# Shaping a minibinder against ribosomal RNA large subunit methyltransferase H

The binder covered a surface of ribosomal RNA large subunit methyltransferase H built from helices and loops. Exposed hydrophobic side chains lay along the helices and in a neighboring loop, while charged and polar groups lined the edges, including the C-terminal tail.

Target sequence: MMKITILTVGKLGRMVEAQLALDYASRATASGRALALGPVDILEVEARKPGKAAEAEVLRPHLEGAYVVACDEHGKAWKSRAFADHLARLRDDGNRRVVFLIGGADGLDPSILAAANETMAFGVQTWPHALARAMLAEQIYRAATILSGSPYHRD

Starting binder, 89 residues: MKKTEKEVIAEALSKTKKLAPWEAGEEVDYSDVSVDMLLKLLKKYDKKVHESKSLASAASYLHAFAFLLYVYQKKTGKSWKEVKKLIES

Backbone model:
Amino acid sequence: MMKITILTVGKLGRMVEAQLALDYASRATASGRALALGPVDILEVEARKPGKAAEAEVLRPHLEGAYVVACDEHGKAWKSRAFADHLARLRDDGNRRVVFLIGGADGLDPSILAAANETMAFGVQTWPHALARAMLAEQIYRAATILSGSPYHRD
Amino acid sequence: MKKTEKEVIAEALSKTKKLAPWEAGEEVDYSDVSVDMLLKLLKKYDKKVHESKSLASAASYLHAFAFLLYVYQKKTGKSWKEVKKLIES
Repeated sequence: MMKITILTVGKLGRMVEAQLALDYASRATASGRALALGPVDILEVEARKPGKAAEAEVLRPHLEGAYVVACDEHGKAWKSRAFADHLARLRDDGNRRVVFLIGGADGLDPSILAAANETMAFGVQTWPHALARAMLAEQIYRAATILSGSPYHRD
Repeated sequence: MKKTEKEVIAEALSKTKKLAPWEAGEEVDYSDVSVDMLLKLLKKYDKKVHESKSLASAASYLHAFAFLLYVYQKKTGKSWKEVKKLIES
């Protein structure tokens, strides 16, 4: 079973995007169980001080032993079916835990990007921080539906 | 004979509702849709997302918002930071 964690800087509280992200993570956990994918959870961290370097220090302990995918606007833009196949490949490679990183408003520190196993983007555009979390959770759910043959995704 | 801007957007959303928003945004021809109409719709769906009474409605409106944001940014070259100011003005 490959655990998937969305590790994100900042607490969104009761924002609808945060509620949607949790709902998609829950649905992805349910859909992924038969696929040995999940559970899918969301972990929020906050730094005491502003800035990417302080954010990196609170992120770093959570990365140990994980396959790390950093969300970055210059990362690989996946089509949904390719992303689903990639998750399955990470599972089949024996990874026990994958962590997807979403930085704060100014993005991820270069030290975190350099340590990541790979980077990904949601197309070539920049996105609201809260929306990125919901979109990532939805993409993971969509990947589970693609791998199970559910009609949620359609090319 | 010629579809309205609203009809073009509605048709695009319907045809691509089972795609991720950025995939949907790459599949649609929106050359005839004005940036003023897109901004109007962005404001509308931003409001609808935050006023939603159910997660299903919110998900649908957020998909539309994400699609429109993608298209707007592609047509204008603006970053989210710049678009945010326009939505909030």

All structures and binding effects described here were computed, not measured.

At the start, the binder's fourth helix lay across target Leu20, Trp127 and Leu131. Its second helix reached target Phe122 and Met135, and the end of its first helix met target Arg142 and the tail. Each mutant was made from the best design so far and compared with it.

## 1. L19P and L69F

Binder Leu19, in a loop, touched target Asp155 and made a backbone hydrogen bond to Arg142. Binder Leu69, in the fourth helix, rested on target Trp127 and Pro128. Introducing L19P and L69F brought a large decline in predicted binding, and both were discarded.

Phe69 kept the same partners, but Pro19 found no stable contact. The binder shifted, and its Lys18 lost hydrogen bonds to the target's tail. Proline restricts the backbone and may have distorted the loop, although the phenylalanine could also have been responsible.

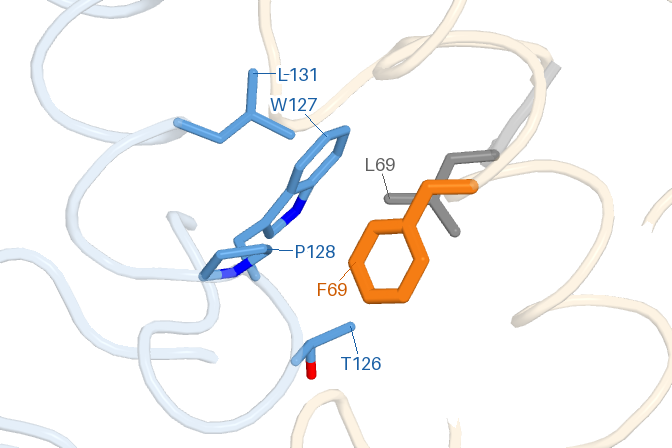
L69F beside target Trp127 and Pro128, with the old side chain gray, the new one orange and target residues blue. These views use one predicted model apiece and draw its polar contacts as dashes; a bond that most other predictions lack is treated as absent in the text.

## 2. E23L

Binder Glu23, in the second helix, lay against target Lys79 and hydrogen-bonded to Ser80. E23L was predicted to be strongly unfavorable for binding and was dropped.

Leu23 settled on target Phe122 as the binder moved, and binder Lys18 lost its bonds to target Arg142 and the tail. A hydrocarbon side chain probably suited this polar edge poorly and drew the binder toward a different resting place.

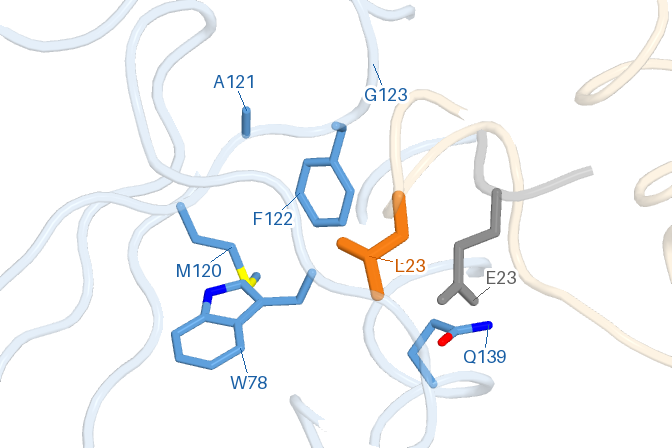
E23L near target Trp78 and Phe122, with the old binder laid onto the new pose.

## 3. Y70A

Binder Tyr70, in the fourth helix, packed against target Gln125 and Trp127. Y70A appeared beneficial to predicted binding, and the mutant became the best design so far.

Ala70 still reached both residues. Elsewhere, backbone bonds to target Arg142 passed from binder Lys18 to Thr16 and Lys17, and Lys17 took over the bond to target Arg154. The ring may have been too bulky, so that removing it let the binder seat more comfortably.

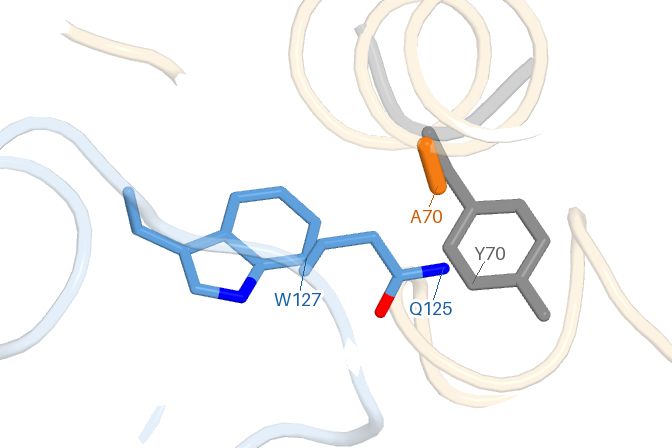
Y70A beside target Gln125 and Trp127.

## 4. W22L

Binder Trp22, in the second helix, contacted target Phe122, Gly123, Met135 and Gln139. It hydrogen-bonded to the backbone of target Trp78 and, through its own backbone, to Gln125. The W22L variant was rejected, with far worse predicted binding.

Leu22 only grazed target Phe122 and Gly123, and some backbone bonds from the binder's first helix disappeared. Leucine lacks both the broad face and the ring NH of tryptophan, so it probably left this site underfilled and a polar partner unmet.

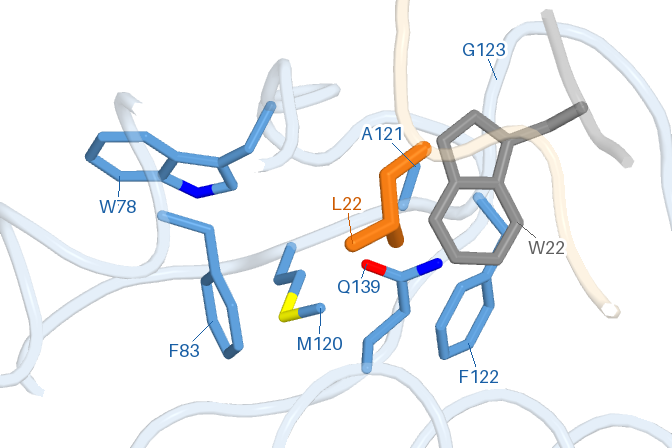
W22L near target Trp78, Phe122, Gly123 and Gln139, with the old binder laid onto the new pose.

## 5. L69I and Q73S

Binder Leu69 sat on target Trp127 and Pro128. A turn further along, binder Gln73 touched target Gln125 and hydrogen-bonded to the backbone and side chain of Thr126. Introducing L69I and Q73S produced a steep fall in predicted binding, so neither was kept.

Ile69 retained its partners, whereas Ser73 touched target Gln125 without bonding to Thr126. Serine was probably too short, though isoleucine, which branches close to the backbone, may also have fitted the helix poorly.

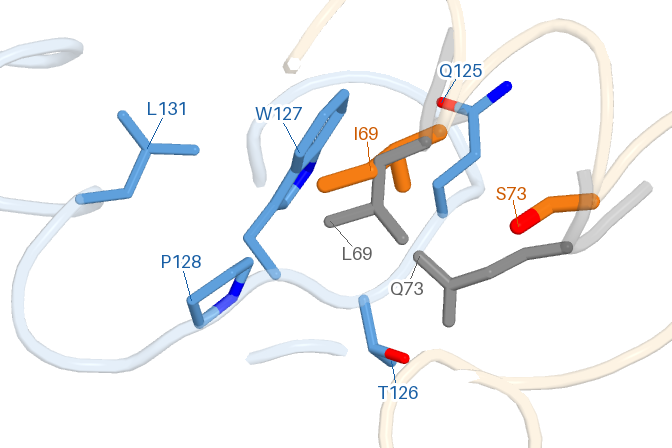
L69I and Q73S beside target Gln125, Thr126, Trp127 and Pro128.

## 6. V49Y and L62M

Binder Val49, in the third helix, just brushed target Val16. Binder Leu62, in the fourth, contacted target Glu17, Leu20 and Leu131. Together, V49Y and L62M were favorable for predicted binding, and both were carried forward with Y70A.

Tyr49 packed against target Val16 and Glu17 and hydrogen-bonded to the latter. Met62 kept target Leu20 and Leu131 and reached Ala134, exchanging a charged neighbor for a nonpolar one. Either the added polar bond or the flexible hydrophobic fit could explain the gain.

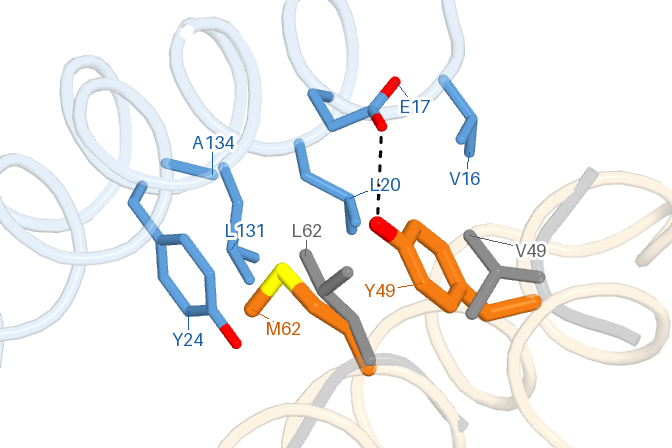
V49Y and L62M near target Val16, Glu17, Leu20, Leu131 and Ala134.

## 7. E23D and L69M

Binder Glu23 now touched only target Lys79, while binder Leu69 still covered target Trp127 and Pro128. E23D with L69M appeared inconsequential for predicted binding and was not adopted.

Asp23 made only faint contact with target Trp78 and Lys79, and Met69 kept Trp127 alone. Both changes preserved their chemical class, which may explain the tolerance: unlike leucine, aspartate kept position 23 acidic.

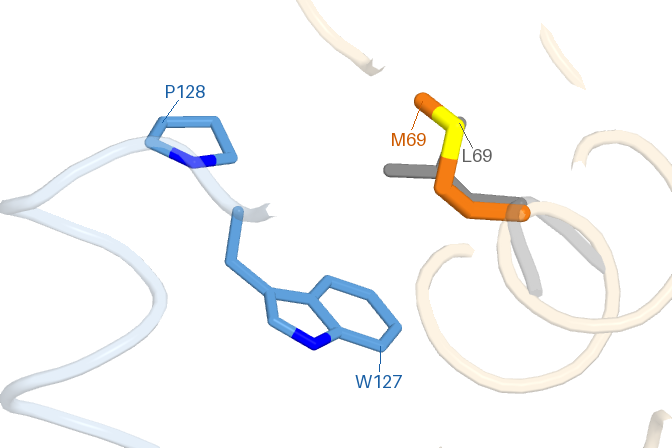
L69M beside target Trp127 and Pro128.

## 8. K18D and A59G

Binder Lys18, ending the first helix, lay against target Arg154 and Asp155. Binder Ala59, in the fourth helix, scarcely reached target Leu20 and Tyr24. The variant with K18D and A59G showed no real gain or loss in predicted binding and was set aside.

Asp18 stayed against target Arg154 and formed hydrogen bonds with His153 and the Arg154 backbone, while binder Lys17 lost its own bond there. Gly59 remained marginal. The new bonds may simply have replaced old ones, or glycine's tendency to loosen helices may have masked a benefit.

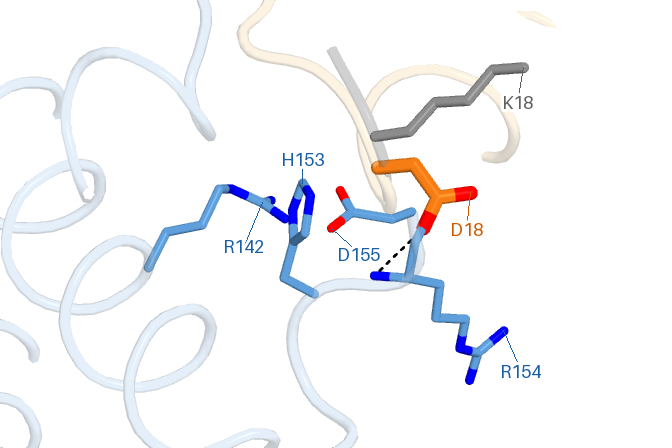
K18D near target Arg142, His153, Arg154 and Asp155.

## 9. Y49W and A70M

Binder Tyr49 touched target Val16 and hydrogen-bonded to Glu17, and binder Ala70 lay against target Gln125 and Trp127. Introducing Y49W and A70M led to a decline in predicted binding, and the pair was discarded.

Trp49 extended to target Leu20 and Leu131 but lost the hydrogen bond. Met70 kept the same neighbors, while binder Trp22 lost its bonds to target Trp78 and Gln125. Renewed crowding at position 70 would fit the Y70A result, although the two changes were not separated.

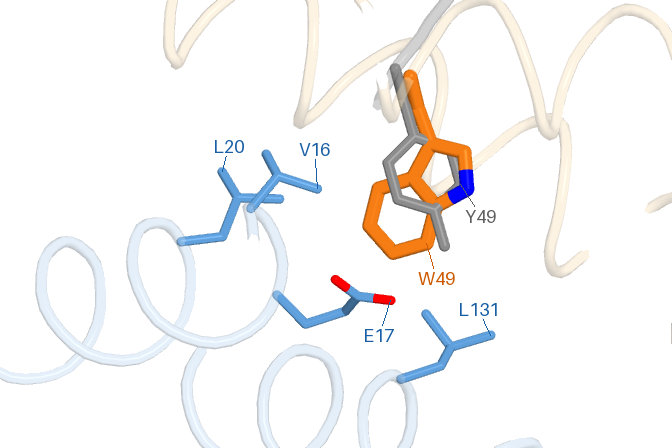
Y49W near target Val16, Glu17, Leu20 and Leu131.

## 10. K17A

Binder Lys17, in the first helix, packed against target Arg154 and used its backbone to hydrogen-bond to Arg142 and Arg154. K17A was neutral for predicted binding and was not retained.

Ala17 preserved these contacts and added a backbone bond to target His153. The position therefore seemed to work through its main chain, with little need for the lysine side chain.

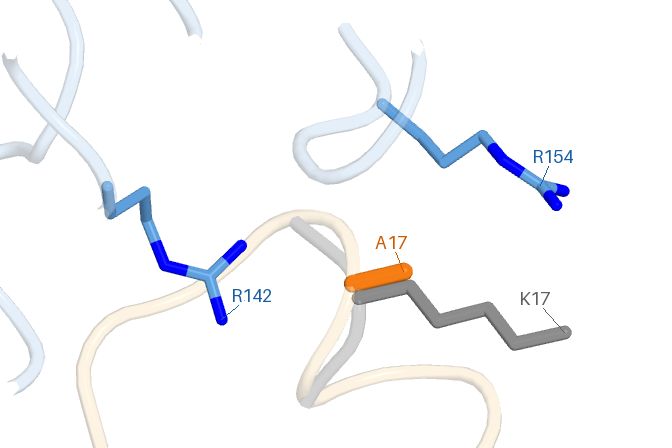
K17A beside target Arg142 and Arg154.

## 11. K18Y and A66F

Binder Lys18 contacted target Arg154 and Asp155. Binder Ala66, in the fourth helix, lightly touched target Trp127, Leu131 and Met135. K18Y with A66F appeared detrimental to predicted binding, and both were dropped.

Phe66 packed against those same residues and target Gln125. Tyr18 made backbone bonds to target Arg142, His153 and Arg154, while binder Thr16 and Lys17 lost theirs. Despite the added packing, one or both rings may have pushed the binder out of its preferred seating.

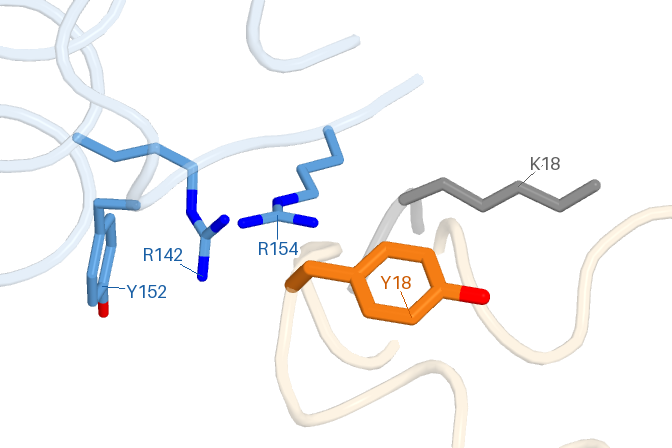
K18Y near target Arg142, Tyr152 and Arg154, with the old binder laid onto the new pose.

## 12. Y49V and H63L

Binder Tyr49 touched target Val16 and bonded to Glu17, while binder His63, in the fourth helix, rested on target Glu138. The variant with Y49V and H63L was predicted to bind about as well as before and was not kept.

Val49 again only brushed target Val16, and Leu63 stayed on Glu138. Either the tyrosine mattered little, leaving Met62 as the likelier source of the earlier gain, or Leu63 compensated for its removal.

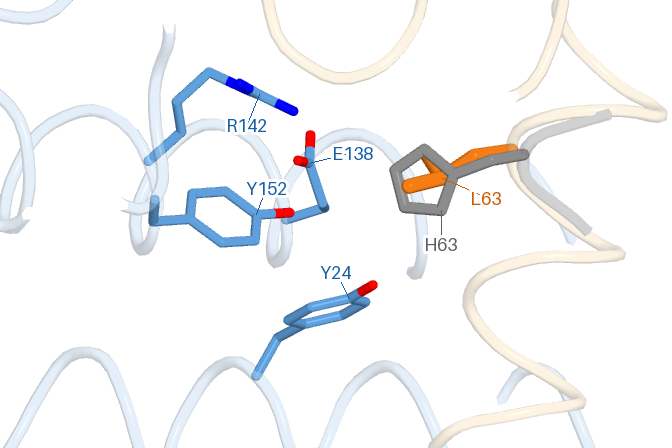
H63L near target Tyr24, Glu138, Arg142 and Tyr152.

## 13. W22F

Binder Trp22 still spanned target Phe122, Gly123, Met135 and Gln139, with hydrogen bonds to Trp78 and Gln125. Introducing W22F lowered predicted binding, so tryptophan stayed.

Phe22 packed on target Phe122 and Trp127 but made neither bond. The penalty was milder than with leucine in an earlier design, suggesting that an aromatic face recovered some of the fit without replacing tryptophan's size or ring NH.

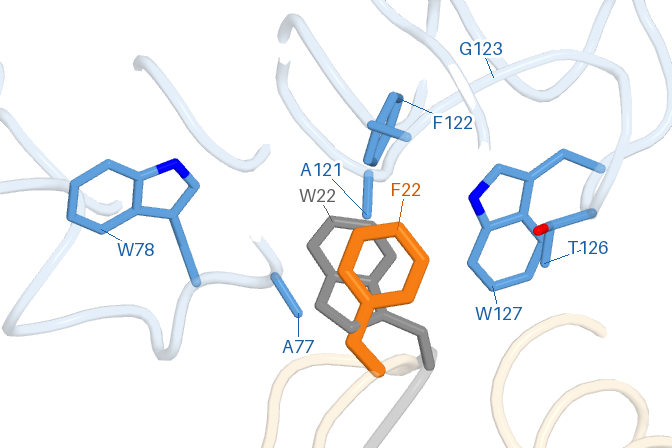
W22F near target Trp78, Phe122, Gly123 and Trp127.

## 14. W22A and A59L

Binder Trp22 occupied its site between target Trp78, Phe122 and Met135, while binder Ala59 made slight contact with target Leu20 and Tyr24. W22A with A59L was highly unfavorable for predicted binding and was rejected.

The mutant could not be placed reliably on the target, so its contacts could not be interpreted. Losing the tryptophan was a likely cause, given the other changes at position 22, but Leu59 may have contributed.

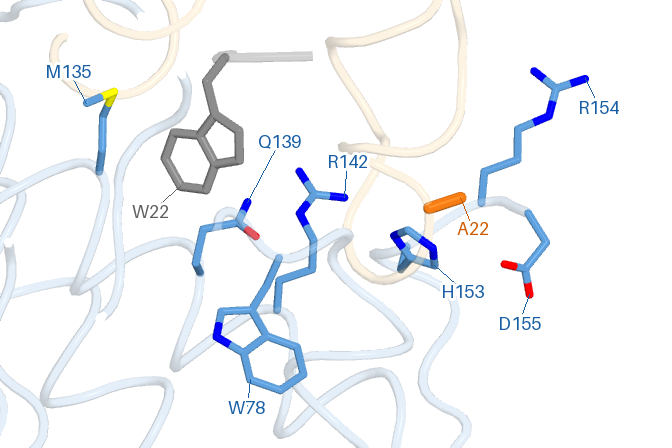
W22A near target Trp78, Met135 and Gln139, with the variant laid onto the earlier design's pose.

## 15. W80L

Binder Trp80, in the fifth helix, covered target Thr126, Trp127 and Pro128 and made a backbone hydrogen bond to Thr126. W80L appeared severely detrimental to predicted binding and was discarded.

Leu80 touched the same residues but lacked the bond. Binder Gln73 also lost a bond to target Thr126, and binder Trp22 its bond to target Gln125. The large ring probably braced this part of the interface against the target loop.

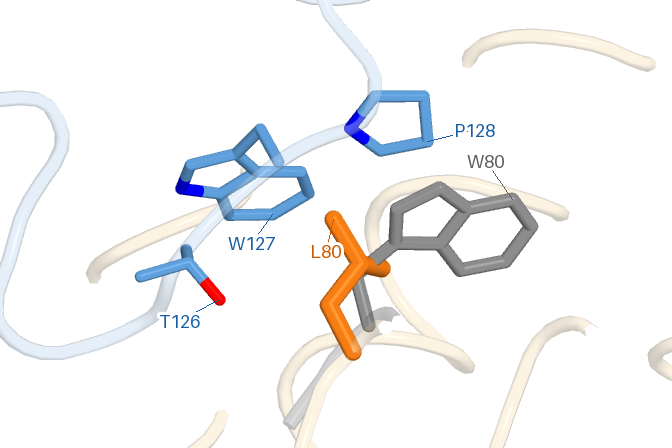
W80L beside target Thr126, Trp127 and Pro128.

## 16. K18E and H63L

Binder Lys18 lay against target Arg154 and Asp155, and binder His63 against target Glu138. The variant with K18E and H63L was kept, with better predicted binding.

Glu18 touched target Arg154, Leu63 remained on Glu138, and binder Trp22 gained contact with target Trp127. An acid near arginine is electrostatically plausible, but Glu18 formed no salt bridge, and aspartate had brought no gain alongside A59G. The contacts did not clearly explain the improvement, and neither change was tested alone.

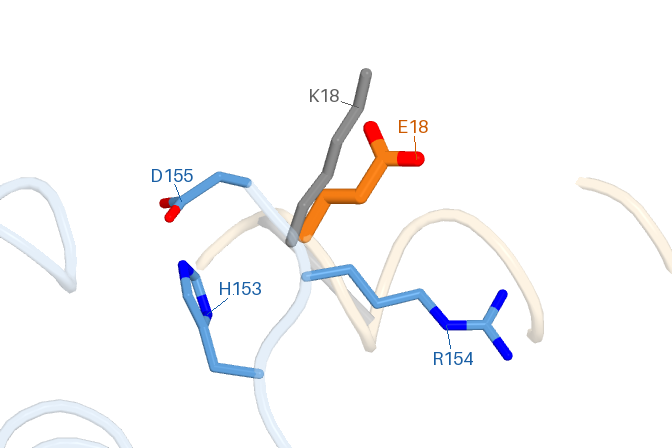
K18E beside target His153, Arg154 and Asp155.

## What the target wanted from a binder

Mutant 16 was the best design overall, carrying K18E, V49Y, L62M, H63L and Y70A. It was predicted to bind far better than the starting design, with a confidently modelled interface.

Final sequence: MKKTEKEVIAEALSKTKELAPWEAGEEVDYSDVSVDMLLKLLKKYDKKYHESKSLASAASYMLAFAFLLAVYQKKTGKSWKEVKKLIES

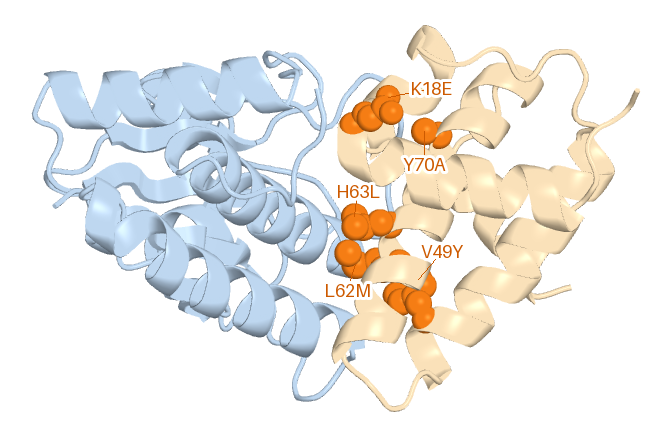
The final complex, with the target pale blue, the binder pale orange and side chains that differ from the start shown as orange spheres.

The predictions favored tryptophan at binder positions 22 and 80. The first combined broad packing around target Phe122 and Met135 with a hydrogen bond to the Trp78 backbone, and the second covered the target loop from Thr126 to Pro128. Beside that loop, they favored a small residue at binder position 70, with leucine or methionine at 69 and, less certainly, a long polar side chain at 73 to reach target Thr126.

Against the target's helices, the preferred design placed binder Met62 on Leu20, Leu131 and Ala134, binder Tyr49 by Glu17, and binder Leu63 on Glu138, although their separate contributions remained unresolved. At the polar edges, the predictions favored an acid at binder position 23 near target Lys79, and backbone bonds from binder positions 16 and 17 to target Arg142 and the tail. Glutamate at binder position 18 was favored in combination with Leu63.

The clearest things to avoid were shrinking either tryptophan, putting leucine at position 23 and keeping tyrosine at 70. Paired changes also cast suspicion on proline at 19 and large rings at 18, 49 or 66. Extra contact alone did not ensure better predicted binding, and often came with the loss of hydrogen bonds elsewhere.